# Designing a minibinder for a DUF3775 domain-containing protein

The target is a DUF3775 domain-containing protein from the Terrabacteria group.

Target sequence: MQEFVCSISRKDLQDLADLAMQVYRNPDELPFTYFRPIRDRLFSWGFDAIKDAQAVMYLGRGDYDSYQIARNDLEDSGWLSPEIEINSLDKIPLGEYLQAGISKMKSTDWA

Starting binder sequence: RRRRERRREERRRRRRRHLEEAVEKILREAEAFLRDPRNRGERYEQVRRYAERLRRAEKPIEKSNLLMDIYSAIYGREEAYEYFHEAFRDV

Backbone model:
């Protein structure tokens, strides 16, 4: 099992969670371009950030017991392009999942 | 535990299926684009070369990069983002 370090700071990841809570605040009336703020922010951070954010999200959703297990399993399954991978983060509860994932991460998971 | 492992395996299977469906769709659209003589020009040659590479590509990341290149050459980059958003949002 490879050791990974989340490339996104705790503050930046919390800010992303707050943005997601705002974006999905009215899920029955999402404008056509609702995902663009999240997409643009993650692209500005780069592909590694997209991978790391996925791991935090799935950790928060309860799919994995630790950030290291989540991040390794995603790596082992193989990546598609960043333009495709980013769409996995389009989940209505994204903000809640990111927040829960942050609370489950250990000090050694952060850069 | 076992339920989590099944969920992870289902995700991997869905991702493979969605990628293969996208490859088939994009190759069909590339073929239609190339059959229309009104499309001849620089974009035509880009699409022809990208589609040739896609037919030979083996790695999923290489395939998905070529999908983006082909769709962008035919329809434009923002249209490609929107297509892939709709196609892969639940994967």

All structures and outcomes here are computed predictions, untested by experiment.

## Glu82Met and Phe84Ile

What happens when Glu82Met and Phe84Ile enter the binder's fourth helix?

Prediction: Modelled affinity falls, so the starting sequence remains the working design, the base for each new candidate. Met82 still touches the target's Phe32 but lacks the charge for glutamate's salt bridge to Arg36. Binder Ile84 stays against the target's Ile84, while the backbone hydrogen bond to target Asn87 disappears. Losing these polar links may explain the drop.

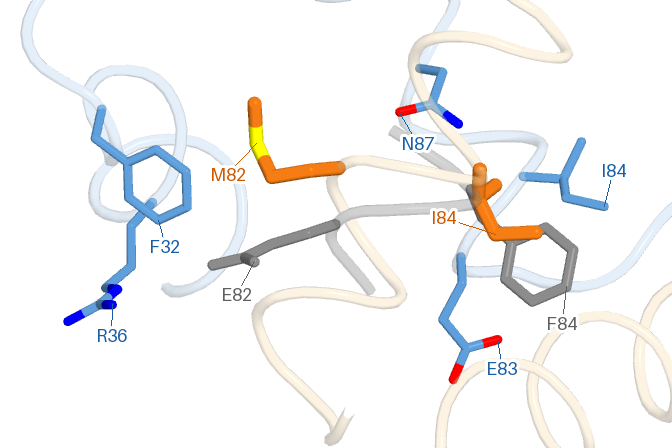
Phe84Ile and Glu82Met near target Phe32, Arg36, Ile84 and Asn87, with old side chains gray, new ones orange and target residues blue. These views use one predicted model apiece and draw its polar contacts as dashes; some don't hold up in repeat predictions, and the text doesn't count them.

## Ser64Gln and His85Asn

How does the binder fare with Ser64Gln in its third helix and His85Asn in its fourth?

Prediction: It is far less likely to bind, by the model, and both swaps are dropped. Ser64 fits against the target's Leu80 and hydrogen-bonds to the Ser81 backbone, while His85 nestles among target Tyr34, Phe35, Asn87 and Asp90. Glutamine may be too long or asparagine too small, but the candidate cannot be placed reliably enough to tell.

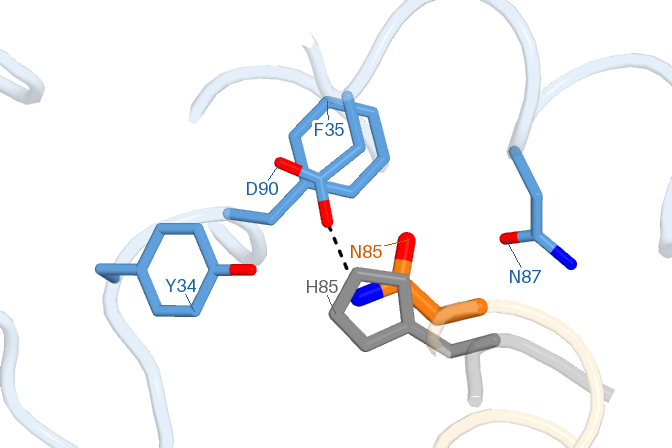
His85Asn with target Tyr34, Phe35, Asn87 and Asp90.

## Glu78Asp and Phe88His

What do Glu78Asp and Phe88His do in the binder's fourth helix?

Prediction: The pair is predicted to be harmful and is set aside. Glu78 forms salt bridges with the target's Arg36 and Arg39. Aspartate has the same charge but makes no lasting contact, probably because it is shorter. His88 still meets target Ile84, though its more polar ring may suit that hydrophobic partner less well.

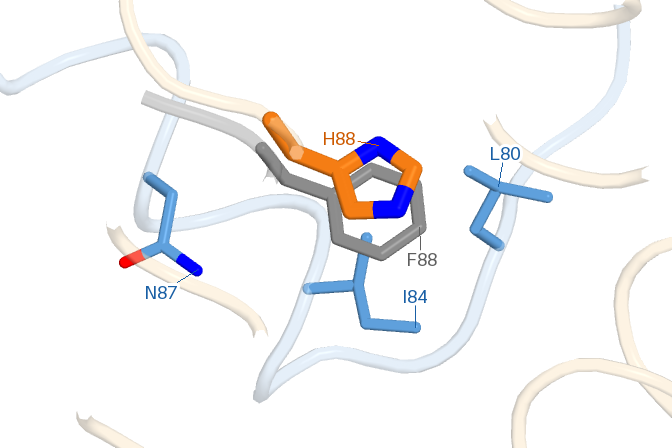
Phe88His beside target Leu80, Ile84 and Asn87.

## Arg8Tyr and His85Ile

What if the binder takes Arg8Tyr in its first helix and His85Ile in its fourth?

Prediction: Computed affinity falls sharply, leaving the working design unchanged. Tyr8 rests against the target's Asp73, giving up arginine's contacts with Asp63 and Tyr64. Ile85 touches only target Asn87, losing Tyr34, Phe35 and the hydrogen bond to Asp90. A branched hydrocarbon seems a poor substitute for histidine's flat, polar ring.

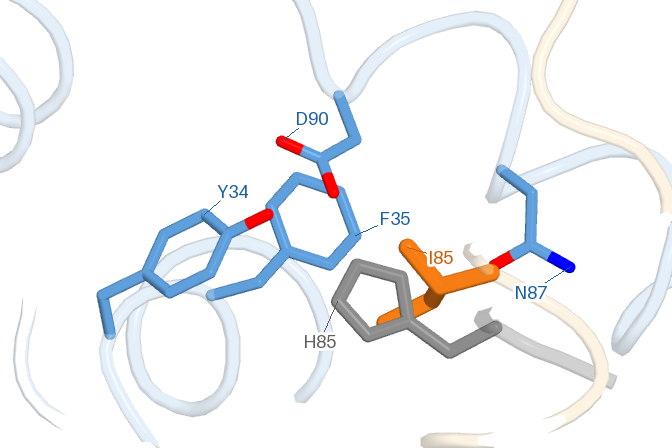
His85Ile with target Tyr34, Phe35, Asn87 and Asp90.

## Arg8Pro and Arg11Pro

What follows from Arg8Pro and Arg11Pro in the binder's first helix?

Prediction: The model finds this candidate much less likely to bind, and it is discarded. Pro8 loses steady contact, and Pro11 touches the target's Tyr58 and Tyr64 without arginine's hydrogen bond to Tyr58. Binder Arg4 also loses its polar links, despite new contacts elsewhere. Proline cannot donate a backbone hydrogen bond and may unsettle this helix.

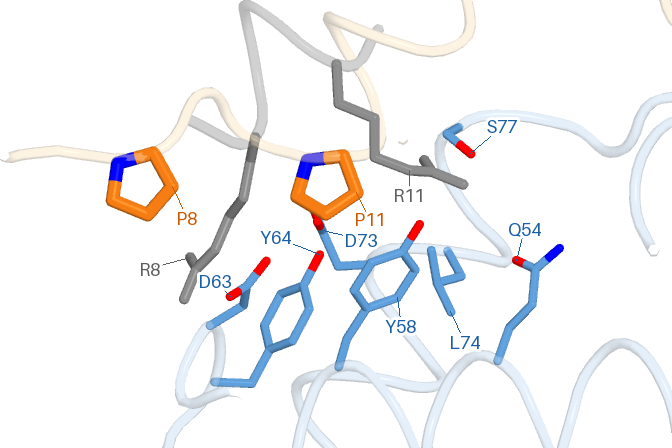
Arg8Pro and Arg11Pro near target Tyr58, Asp63, Tyr64 and Asp73.

## Leu19Val and Asn65Pro

How do Leu19Val in the first helix and Asn65Pro in the third affect the binder?

Prediction: Expected affinity falls, and neither swap stays. Both original residues only graze the target, whereas Val19 settles against its Leu80 and Pro65 against its Ser81. These closer contacts do not explain the decline. One possible cost is that both new residues, especially proline, are less suited to a helix.

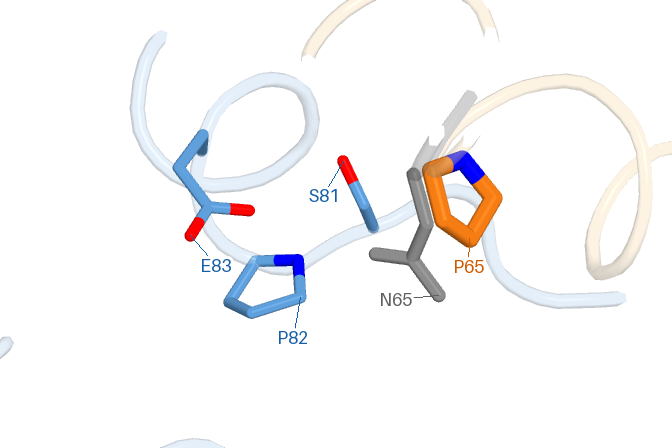
Asn65Pro beside target Ser81, Pro82 and Glu83.

## Ser64His and Glu82Leu

What comes of Ser64His in the binder's third helix with Glu82Leu in its fourth?

Prediction: The swaps are predicted to be very harmful and are left out. No reliable bound arrangement emerges, so the new contacts are unknown. Histidine may crowd the place where serine meets the backbone of target Ser81, and leucine cannot reproduce glutamate's salt bridge to target Arg36.

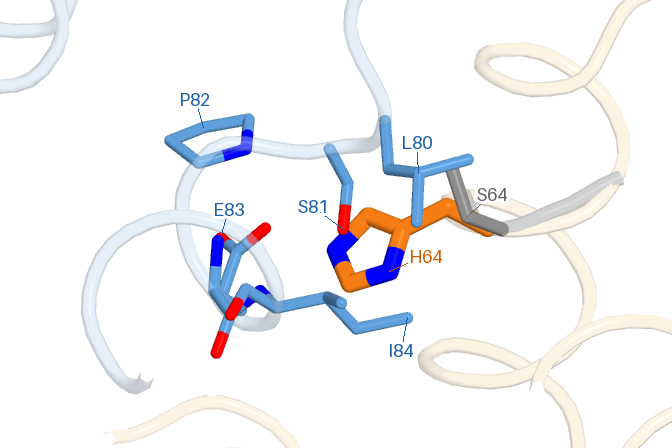
Ser64His, laid onto the working design's pose, near target Leu80, Ser81 and Ile84.

## Pro60Phe and Arg89Lys

What about Pro60Phe in the binder's third helix and Arg89Lys in its terminal loop?

Prediction: Binding becomes less likely, by the model, so the working design stands. Phe60 lies against the target's Leu80, which proline only brushes. Lys89 stays beside target Asp90 but loses arginine's salt bridge to it and the hydrogen bond to Tyr34. Either the added bulk or the lost bonds could be responsible.

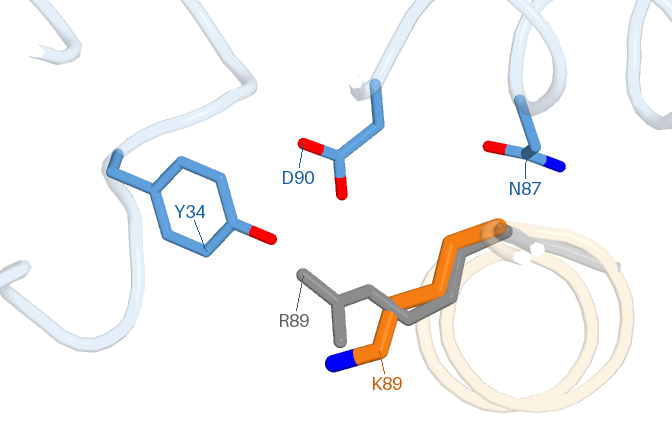
Arg89Lys with target Tyr34, Asn87 and Asp90.

## Ile61Thr, Phe88Trp and Arg89Lys

How does the binder respond to Ile61Thr in its third helix, Phe88Trp in its fourth and Arg89Lys just beyond?

Prediction: Modelled affinity rises, and all three swaps join the working design. Thr61 trades a hydrophobic contact with target Leu80 for a hydrogen bond to the Trp79 backbone. The larger Trp88 ring covers target Leu80 as well as Ile84, and binder Glu82 gains a salt bridge to target Arg39. Lys89 again loses arginine's polar bonds, so the gain plausibly comes from the other swaps, though none is tested alone.

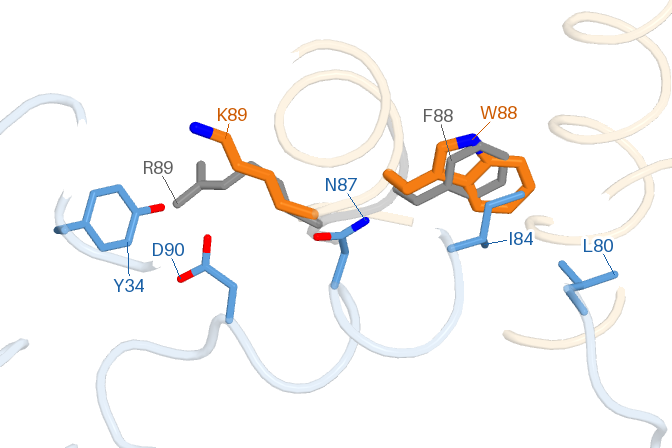
Phe88Trp and Arg89Lys near target Tyr34, Leu80, Ile84 and Asp90.

## Pro60Ala and Phe84Leu

What is the effect of Pro60Ala in the binder's third helix and Phe84Leu in its fourth?

Prediction: Together they are predicted to be helpful, and both are kept. Ala60, like proline, only skims the target's Leu80. Leu84 preserves the contact with target Ile84 and the backbone hydrogen bond to Asn87, and also reaches Glu83. Leucine may fit this helix better than the earlier isoleucine, which branches close to the backbone.

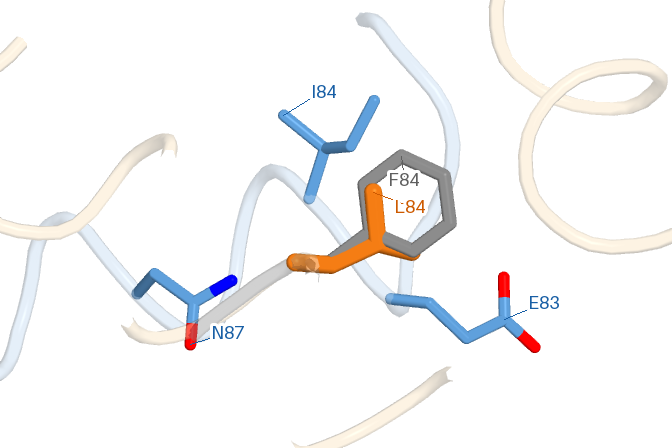
Phe84Leu beside target Glu83, Ile84 and Asn87.

## Tyr81Lys and Lys89Glu

What if Tyr81Lys in the binder's fourth helix accompanies Lys89Glu in its terminal loop?

Prediction: There is a steep fall in predicted affinity, and the candidate is dropped. Tyr81 lies across the target's Arg39, Phe43 and Glu83, whereas lysine merely grazes Arg39. Glu89 loses the contact with target Asp90, and binder Glu78 loses its bridge to Arg39. Each swap puts like charges near each other, so repulsion is a plausible cause.

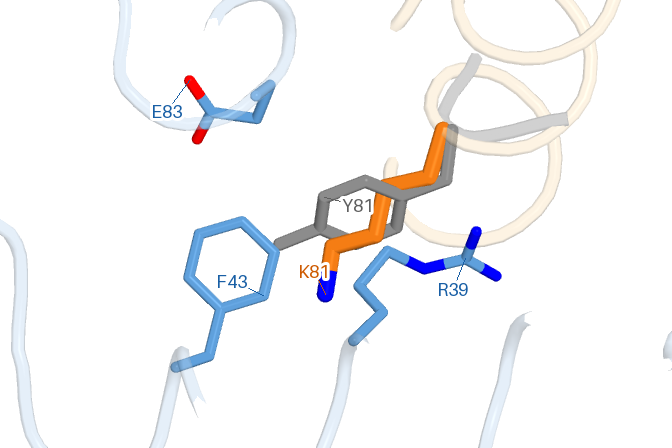
Tyr81Lys with target Arg39, Phe43 and Glu83.

## Arg11Tyr and Glu82Tyr

How does a binder with Arg11Tyr in the first helix and Glu82Tyr in the fourth compare?

Prediction: By the model, it is far less likely to bind, and neither swap is retained. Tyr11 still hydrogen-bonds to the target's Tyr58 but no longer lies snugly against it. Tyr82 keeps touching target Phe32 and loses the Arg36 salt bridge, again suggesting that negative charge matters here.

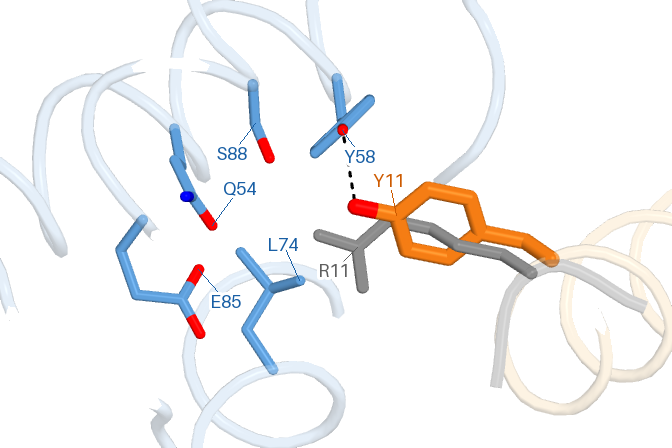
Arg11Tyr near target Gln54, Tyr58 and Leu74.

## Arg8Lys, Arg15Pro and Glu78Leu

What happens with Arg8Lys and Arg15Pro in the binder's first helix, plus Glu78Leu in its fourth?

Prediction: This combination is predicted to be strongly harmful and is abandoned. The candidate has no dependable placement on the target. Proline removes the Arg15 side chain that touches target Leu80 and pairs with Glu85, while leucine removes the charge facing target Arg36 and Arg39. Any of the swaps could contribute.

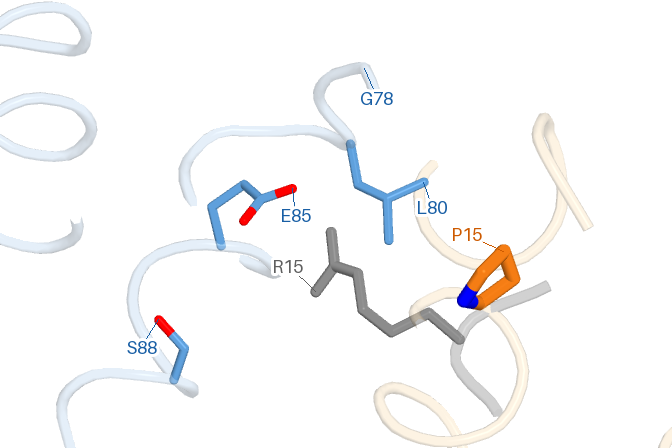
Arg15Pro with target Gly78, Leu80, Glu85 and Ser88.

## Ala73Leu and Lys89Arg

Where do Ala73Leu in the third helix and Lys89Arg in the terminal loop leave the binder?

Prediction: Its computed affinity falls a long way, so the working design stays as it is. Arg89 regains the hydrogen bond to target Tyr34 and the salt bridge to Asp90, and neither residue at binder position 73 holds a target contact. The contacts do not account for the loss, though leucine's bulk might disturb the binder's own fold.

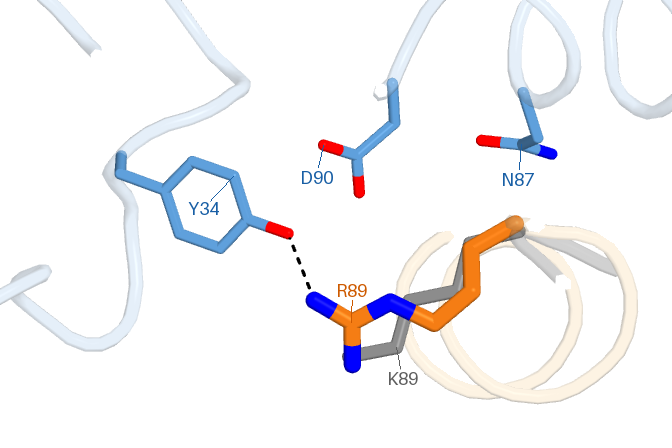
Lys89Arg beside target Tyr34, Asn87 and Asp90.

## Arg4Gly and Tyr81Leu

What results from Arg4Gly in the binder's first helix and Tyr81Leu in its fourth?

Prediction: The candidate is more likely to bind, by the model, and becomes the working design. Gly4 gives up arginine's contacts with the target's Gly62, Asp63 and Asp65. Leu81 keeps target Phe43 and Glu83 but lets go of Arg39. These losses do not explain the gain, although they suggest that Arg4 is dispensable and that leucine suffices beside Phe43.

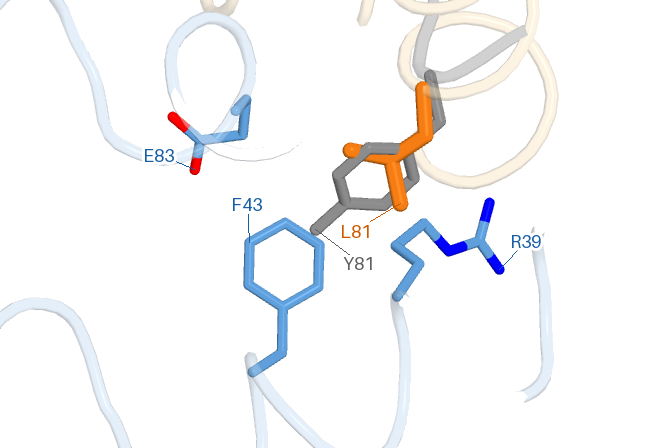
Tyr81Leu with target Arg39, Phe43 and Glu83.

## Arg53Glu, Met68Leu and Lys89Arg

How do Arg53Glu in the binder's second helix, Met68Leu in its third and Lys89Arg in its terminal loop work together?

Prediction: Expected affinity falls, and none is carried forward. Binder position 53 has no stable target contact either way, and Leu68 meets target Glu83 as methionine does. Arg89 recovers the hydrogen bond to target Tyr34, but binder Leu81 loses touch with target Phe43, which may outweigh it.

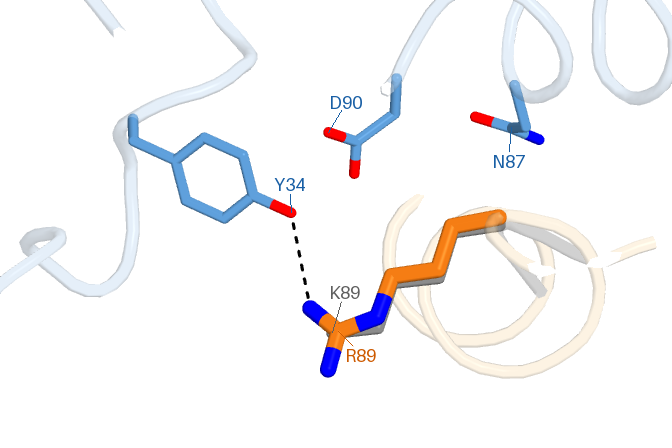
Lys89Arg near target Tyr34, Asn87 and Asp90.

## Leu81Tyr and Lys89His

What does Leu81Tyr in the binder's fourth helix do alongside Lys89His in its terminal loop?

Prediction: The pair is predicted to be harmful, so leucine and lysine remain. Tyr81 regains the target's Arg39, and His89 touches target Asp90 as lysine does. The contacts offer no clear cause, but the result is consistent with a preference for leucine at position 81 or positive charge at 89.

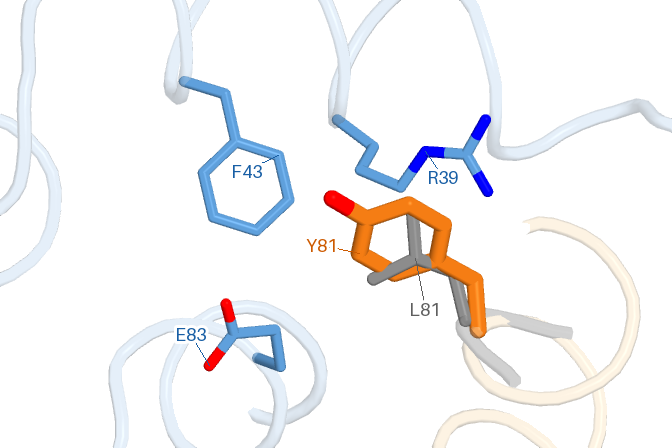
Leu81Tyr beside target Arg39, Phe43 and Glu83.

## Arg12Lys and Arg77Leu

What changes with Arg12Lys in the binder's first helix and Arg77Leu in its fourth?

Prediction: The model makes binding less likely, and the swaps are not adopted. Lys12 exchanges arginine's close contact and hydrogen bond with target Ser77 for a salt bridge to Asp73. Binder Leu77 loses arginine's light contact with target Phe43 and Glu83. The new salt bridge apparently fails to make up for what is lost.

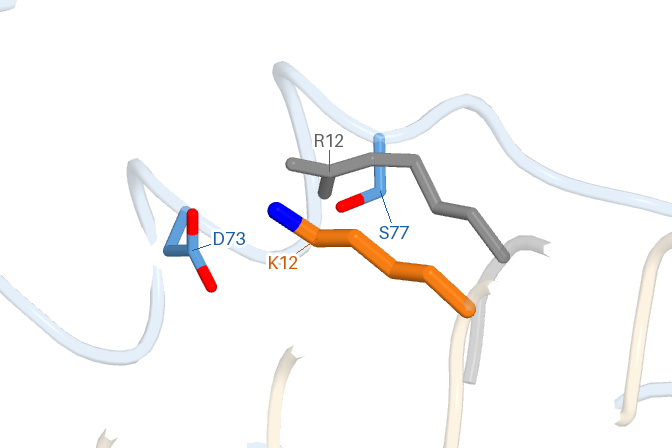
Arg12Lys with target Asp73 and Ser77.

## The resulting design

The best design carries Arg4Gly, Pro60Ala, Ile61Thr, Tyr81Leu, Phe84Leu, Phe88Trp and Arg89Lys. By the model, it is far more likely to bind than the starting sequence, and its interface is predicted with confidence.

Final binder sequence: RRRGERRREERRRRRRRHLEEAVEKILREAEAFLRDPRNRGERYEQVRRYAERLRRAEKATEKSNLLMDIYSAIYGREEALEYLHEAWKDV

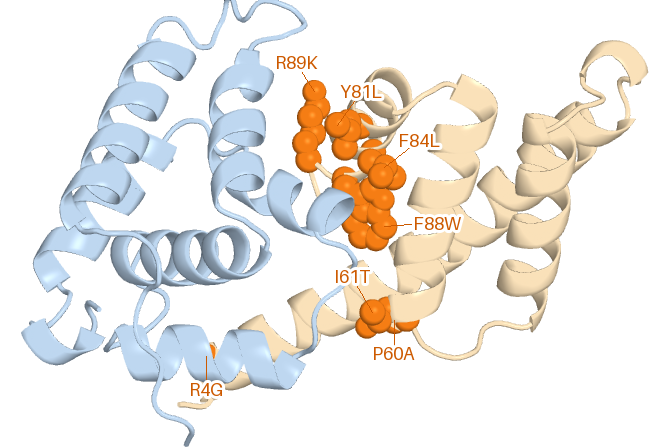
The whole final complex, with the target pale blue, the binder pale orange and side chains that differ from the start as orange spheres.

## What does this target want from a binder?

The predictions favor an interface centered on the binder's fourth helix, though the swaps come in groups and each position's preference is an inference. Hydrophobic side chains suit positions 81, 84 and 88: leucine against target Phe43, leucine against target Ile84, and tryptophan spanning target Leu80 and Ile84. Glutamates at 78 and 82 supply the charge and reach for target Arg36 and Arg39. Histidine at 85 fits against target Phe35 and Asn87 while hydrogen-bonding to Tyr34 and Asp90.

In the binder's third helix, the favored design uses small polar residues, Thr61 and Ser64, to hydrogen-bond to the target backbone at Trp79 and Ser81. In its first helix, Arg7, Arg8 and Arg15 pair with target Asp63, Asp73 and Glu85, respectively, and Arg12 hydrogen-bonds to target Ser77. Lysine at binder position 89 appears sufficient beside target Asp90.

The predictions disfavor candidates that add prolines to the contacting helices, enlarge binder Ser64, replace His85, shorten Glu78, neutralize Glu78 or Glu82, or bring like charges together. Extra contacts alone are an unreliable guide, since several candidates gain them while predicted affinity falls.